# Learning a Binder Interface One Substitution at a Time

The target is oxidized purine nucleoside triphosphate hydrolase from Bacteria.

Target sequence: MSRAARDTCLCFTLDAAGGRVLLIKKKRGMGAGKWNGPGGKLEPGESAAAAAGRETREETGVTPVAPRYAGLLEFRFAEGSACWDNLCRVYRADAHEGSLGPENDECAPGWVSVAEIPYDAMWEDDRSWLPLLLDGRPFHRVYRFGAGDALLGELIRDPVTHDGLPAAD

Starting minibinder: SEEREERRKRLQNELRAMEYQERYGLGPDLDEETLKAMEVDFDNEEDLERFEKAYEKWKKQLEDFFDEEEDQ

In silico complex, binder last:
Amino acid sequence: MSRAARDTCLCFTLDAAGGRVLLIKKKRGMGAGKWNGPGGKLEPGESAAAAAGRETREETGVTPVAPRYAGLLEFRFAEGSACWDNLCRVYRADAHEGSLGPENDECAPGWVSVAEIPYDAMWEDDRSWLPLLLDGRPFHRVYRFGAGDALLGELIRDPVTHDGLPAAD
Amino acid sequence: SEEREERRKRLQNELRAMEYQERYGLGPDLDEETLKAMEVDFDNEEDLERFEKAYEKWKKQLEDFFDEEEDQ
Repeated sequence: MSRAARDTCLCFTLDAAGGRVLLIKKKRGMGAGKWNGPGGKLEPGESAAAAAGRETREETGVTPVAPRYAGLLEFRFAEGSACWDNLCRVYRADAHEGSLGPENDECAPGWVSVAEIPYDAMWEDDRSWLPLLLDGRPFHRVYRFGAGDALLGELIRDPVTHDGLPAAD
Repeated sequence: SEEREERRKRLQNELRAMEYQERYGLGPDLDEETLKAMEVDFDNEEDLERFEKAYEKWKKQLEDFFDEEEDQ
């Protein structure tokens, strides 16, 4: 039985001066110690841009201003996998409102210098596309998983603009 | 042995897939036992056995969570 893909988002908010990016450091559980962009699953009826704003505010206290679509990450699993395919829309904001909220039991938000982004402490694929986002270059990456959830590789696709990207399904 | 290497490769694939599902909040919250089992040392047989059990539990929980999502 094939599972429907789930729609998710990531949002990278840059400091107005452009020297720092808002990340969250996971404090416990899987990937404790790793840094990530704010994000998560879309709620029913929610646009990806709205989800990007909501997740950022919930996780960091910061509200991104006018986040813009930056790229697409697809995680595709073989038929029969327990895992759901994931269509992750990635956003960038160049302005924000509010200030960092307190850390919580799950994560600590922080402004990280773009020159010192800790790629070795992030998910492996981030180094493939996050630099493109920081340069304002759109991207589309597909990560395919085969039998037994073996990672088959990364496909680099032509960037999909917002006009060419289907709504959240 | 080839069997041991195949088991290790399978478990590594399973851990990676699980990590990508959880990175984006796709599925139910993990309990502390499962989270600890995911800190697996692939050279430690006890860790491998603990992870295998945790993965099967997680897979079942994910199937149940998927069924709940279909009701929305």

Everything below, structures and effects alike, comes from a structure prediction model; nothing was measured in a binding experiment.

## A17→F + L35→K + E69→N

Together, these three substitutions are predicted to diminish binding strongly, so the baseline stays as it was. In the baseline, A17 on the binder's first helix packs against target D149, L35 on the second helix lies against target G29, and E69 on the third forms a salt bridge with target R6. The variant has no confidently modelled pose, so its new contacts are unknown. Asparagine has no charge with which to keep the salt bridge, a likely part of the loss, but the three effects can't be separated.

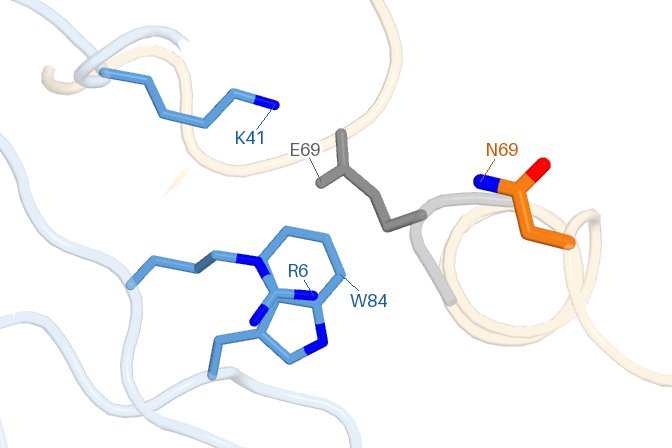
Close-up of E69→N, with the variant laid onto the earlier design's pose: old side chain gray, new one orange, and target residues R6, K41 and W84 blue. Dashes in these pictures mark polar contacts in a single prediction; the description keeps to bonds found in a majority of the models.

## Y20→D

This single substitution is expected to reduce affinity by a large margin, and the baseline is kept. Y20, on helix 1, packs against target F75, W123 and F145 and hydrogen-bonds to target D125. No reliable pose emerges for D20. Aspartate gives up the aromatic ring and brings a negative charge towards an acidic target residue, which probably explains the damage.

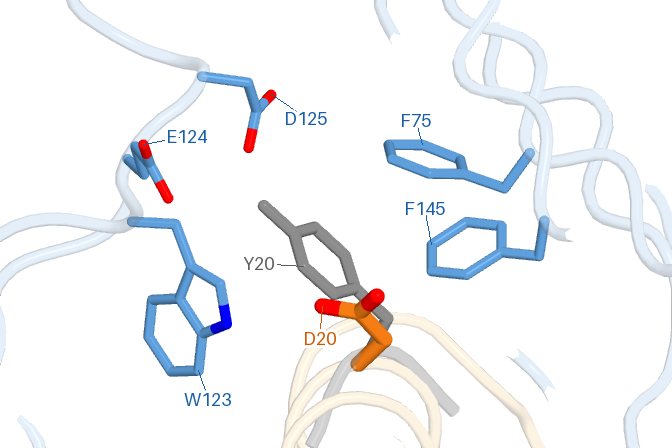
Close-up of Y20→D, laid onto the earlier design's pose, with target residues F75, W123, E124, D125 and F145.

## A17→V + Q21→L

The pair is predicted to diminish binding, and neither substitution is carried forward. A17 touches target D149, while Q21, one turn along the same helix, packs on target C83 and hydrogen-bonds through its side chain to the backbone of target W84. The model is unsure where this variant sits. Leucine can't make that side-chain hydrogen bond, a plausible cost, though valine's share is unknown.

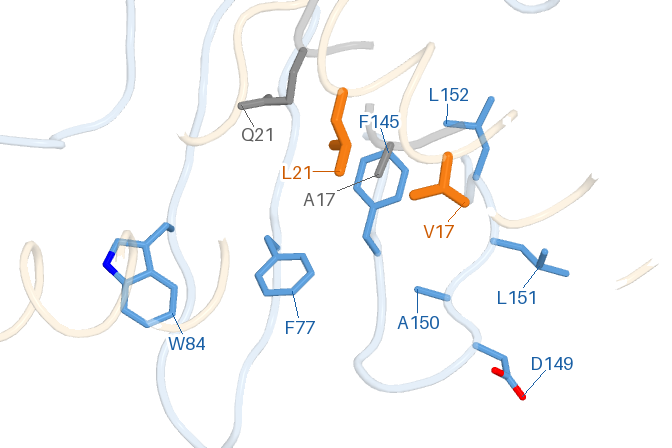
Close-up of A17→V and Q21→L, with target residues F77, W84, F145, D149, A150, L151 and L152.

## R16→Y

Changing R16 alone is expected to reduce affinity, so arginine stays. In the baseline this helix 1 residue packs against target F145 and L151. Tyrosine could in principle suit such hydrophobic neighbors, yet the variant's pose is not confident. One possible reason is the loss of arginine's positive charge, with the acidic target residue E124 nearby.

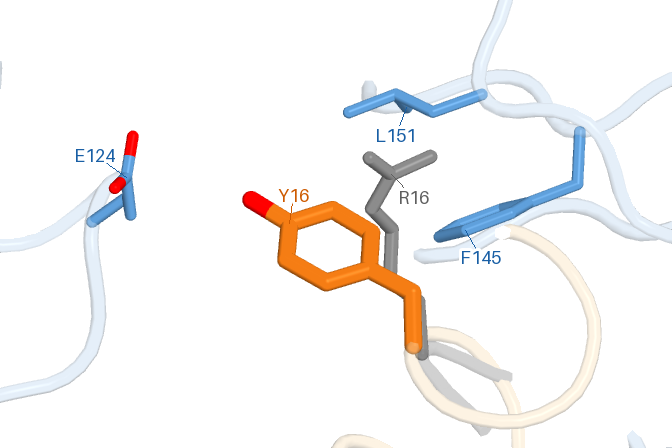
Close-up of R16→Y, with target residues E124, F145 and L151.

## N13→A + Y24→S + E69→W

This trio is predicted to weaken binding greatly, leaving the baseline unchanged. N13 packs on target D149 and A150, Y24 on target T8, L10, F75 and C88, and E69 pairs with target R6. The variant's placement is too uncertain to show what replaces these contacts. All three side chains lose something, but serine is far too small to fill the space of Y24's ring, which may matter most.

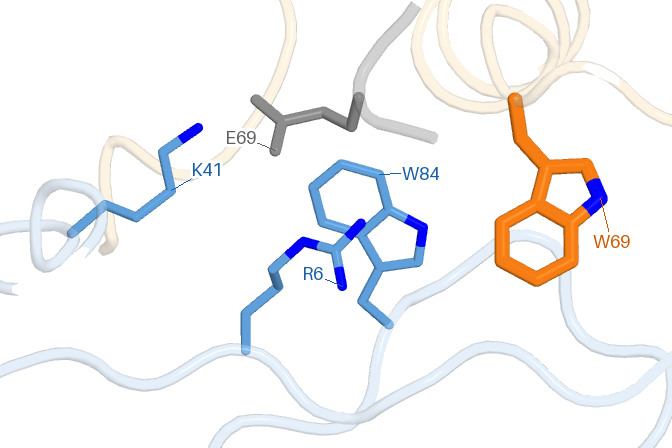
Close-up of E69→W, laid onto the earlier design's pose, with target residues R6, K41 and W84.

## E19→W + R23→W + E69→W

Three tryptophans at once are expected to reduce affinity severely, and the baseline holds. E19 packs on target M30. R23 does more: it forms salt bridges with target D125 and D126, hydrogen-bonds to target N36 and packs on target W123. E69 again supplies its salt bridge to target R6. With no dependable pose for the variant, the likeliest explanation is that tryptophan, being uncharged, can't replace the lost salt bridges.

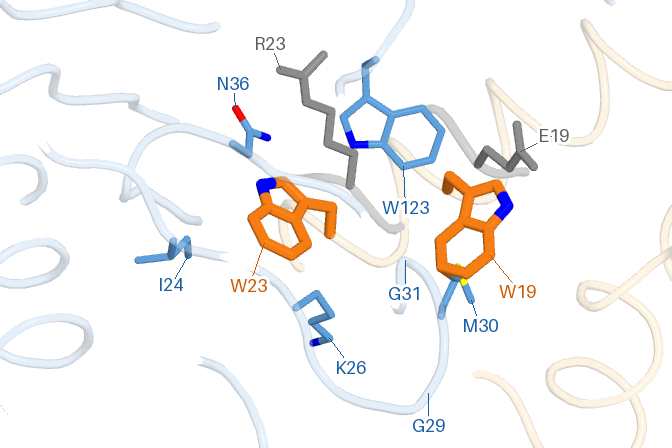
Close-up of R23→W and E19→W, with target residues I24, K26, G29, M30, G31, N36 and W123.

## A17→S + E63→Q

This pair is predicted to boost binding, and the variant becomes the new baseline. S17 still packs on target D149 and now hydrogen-bonds to it as well. Position 63, on helix 3, has no steady target contact before or after. Elsewhere, R23 gains packing on target N36 while R16 loses its contact with target L151. The new hydrogen bond from a small polar side chain is a reasonable explanation, although E63→Q may contribute.

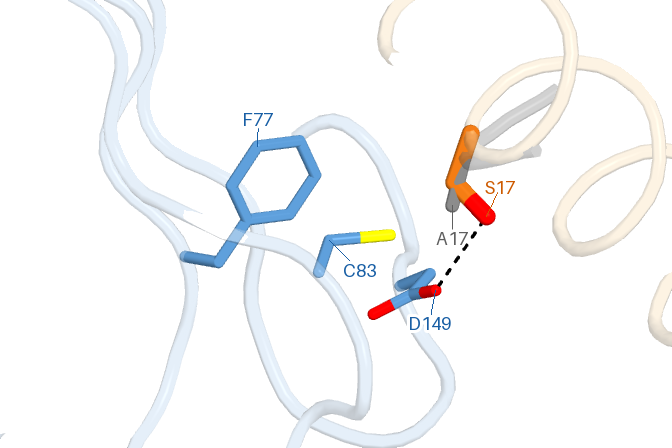
Close-up of A17→S, with target residues F77, C83 and D149.

## E70→L

On the new baseline, this lone substitution is predicted to diminish binding, so E70 remains. It sits near the end of helix 3 with no steady target contact, and L70 manages only a marginal touch on target R76. The contacts don't account for the result; exposing a hydrophobic side chain for so little contact may simply be unfavorable.

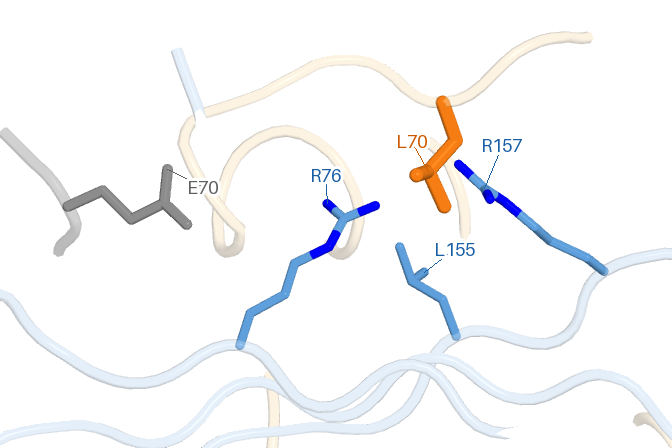
Close-up of E70→L, with the old binder laid onto the new pose and target residues R76, L155 and R157.

## E22→K + R23→Y + Y24→F

Affinity is expected to fall sharply with this run of neighboring substitutions, and none is retained. In the baseline, E22 packs on target M30, R23 keeps its salt bridges to target D125 and D126, and Y24 packs on target T8, L10, F75, N86 and C88. The variant can't be placed with confidence. Tyrosine at position 23 lacks the positive charge needed to pair with the two aspartates, a likely contributor in a set that can't be untangled.

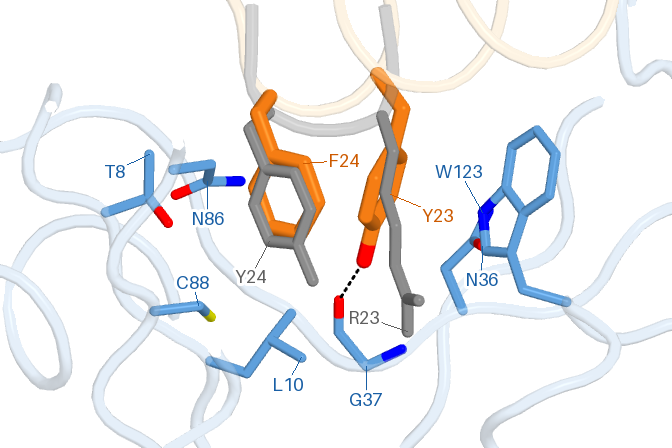
Close-up of Y24→F and R23→Y, with target residues T8, L10, N36, G37, N86, C88 and W123.

## N13→Q + E32→R + E69→A

The combination is predicted to diminish binding strongly, and the baseline stands. N13 packs on target D149 and A150, while E32 on helix 2 and E69 on helix 3 form salt bridges with target R28 and R6. The model offers no trustworthy pose for the variant. Arginine at position 32 would set like charges against each other and alanine at 69 has no charge at all, so lost electrostatic pairing is a fair inference.

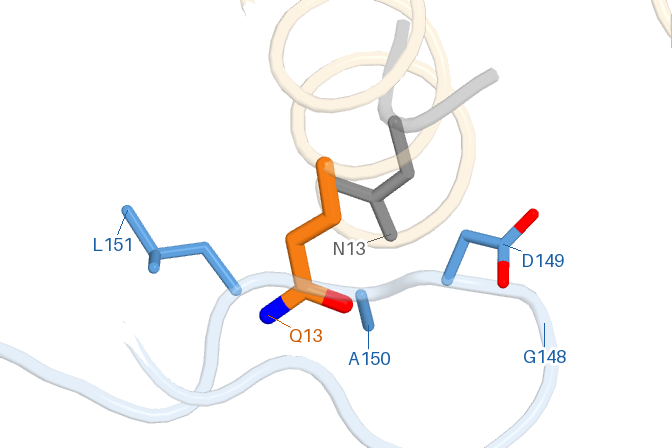
Close-up of N13→Q, with target residues G148, D149, A150 and L151.

## E14→L

Swapping this one helix 1 residue is predicted to boost binding, and L14 joins the baseline. E14 had no steady contact with the target; L14 packs against target D149. Removing a negative charge near that aspartate, while adding some contact, probably helps.

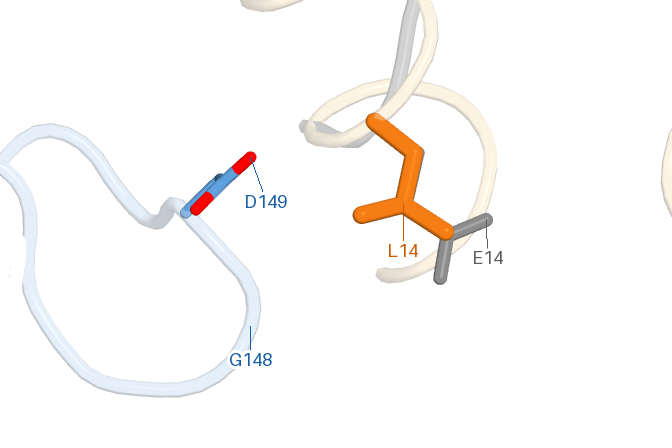
Close-up of E14→L, with target residues G148 and D149.

## S17→M + F66→Y + E69→R

These three are expected to reduce affinity, so the baseline keeps S17, F66 and E69. M17 gains packing on target F77, S81, C83 and F145 but loses the hydrogen bond to target D149. Y66 still packs on target W84, trading R6 for R3. E69's salt bridge, now with target K41, disappears in R69. Y20 gains hydrogen bonds to the backbone of target E124 and D125, but L14 loses its packing on D149 and R23 its hydrogen bond to N36. The new hydrophobic contacts apparently don't repay the lost polar ones.

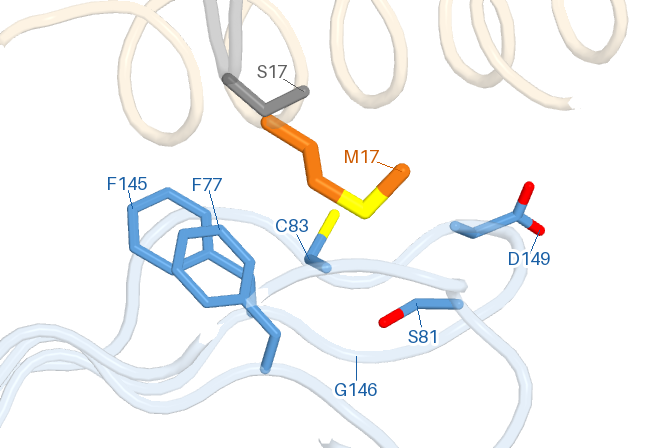
Close-up of S17→M, with target residues F77, S81, C83, F145, G146 and D149.

## Y20→F

Removing only the tyrosine's hydroxyl is predicted to diminish binding, and Y20 stays. F20 still packs on target F75, W123 and F145, and picks up E124, but the hydrogen bond to target D125 is gone. R23 also loses its packing on target N36. Since most of the ring's contacts survive, the missing hydroxyl is the natural suspect.

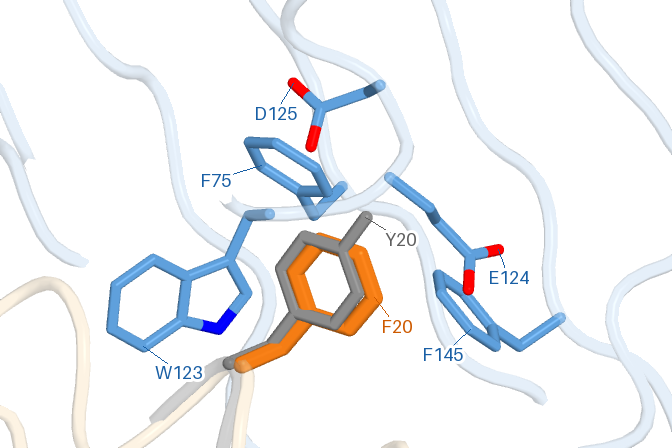
Close-up of Y20→F, with target residues F75, W123, E124, D125 and F145.

## L26→I + Q63→P + F66→L

As a group, these substitutions are expected to reduce affinity, and the baseline is unchanged. I26, in the loop after helix 1, keeps target R6, T8 and N86 but exchanges K41 for W84. P63 gains packing on W84, whereas L66 gives up F66's contacts with target R6 and W84 for A4. The salt bridge from E69 to target K41 is also lost. Proline tends to disrupt helices, so P63 may disturb helix 3, but the effects can't be assigned individually.

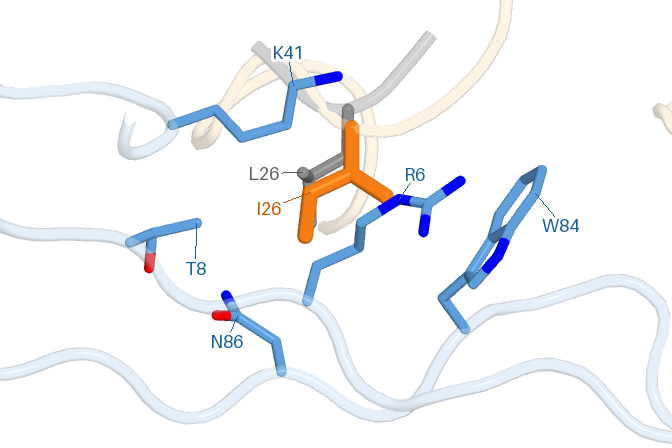
Close-up of L26→I, with target residues R6, T8, K41, W84 and N86.

## M38→F + V40→P + F65→Q

This set is predicted to boost binding, and all three substitutions are carried forward. F38 on helix 2 packs on target M30, just as M38 did. Position 40, in a loop, has no steady target contact either way, and position 65 on helix 3 has only a glancing one. Q21 and L26 both gain packing on target W84, while F66 exchanges R6 for R3. That extra contact around W84 may help, but nothing shows which substitution is responsible.

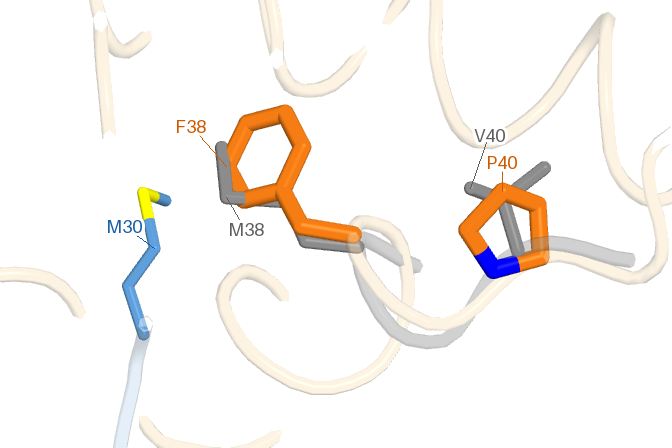
Close-up of M38→F and V40→P, with target residue M30.

## The best design

The last variant is the overall best, and its predicted binding is far better than the starting design's. It carries E14→L, A17→S, M38→F, V40→P, E63→Q and F65→Q.

Best binder sequence: SEEREERRKRLQNLLRSMEYQERYGLGPDLDEETLKAFEPDFDNEEDLERFEKAYEKWKKQLQDQFDEEEDQ

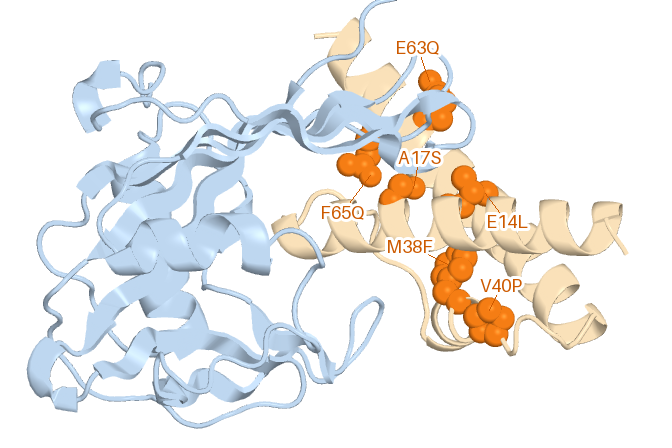
The whole complex, target pale blue and binder pale orange, with the side chains that differ from the start shown as orange spheres.

## What this target wants from a binder

The predictions favor a first helix that carries most of the interface. The clearest lesson is at position 20: a tyrosine, whose ring packs among target F75, W123 and F145 and whose hydroxyl reaches D125. Phenylalanine and aspartate, each tested alone, are both predicted to be worse, aspartate by more.

Near target D149, a small polar serine at 17 and a leucine at 14 are favored. Only the leucine was tested by itself; larger hydrophobic side chains at 17 appeared only in losing combinations. Arginine suits position 16 better than tyrosine, and in the best design it forms a salt bridge with target E124.

Charge should complement the target. A positive R23 faces target D125 and D126, while negative E32 and E69 face basic residues such as R28 and R6. Every replacement at these three positions came in a losing group, so their individual importance is likely but unproven.

Hydrophobic contacts complete the interface: Y24 against target T8, L10, F75 and C88, L26 and F66 near W84, and L35 and F38 against M30. The predictions advise against negative charge at position 20, uncharged side chains in place of R23, and a leucine at position 70, where it finds little to touch.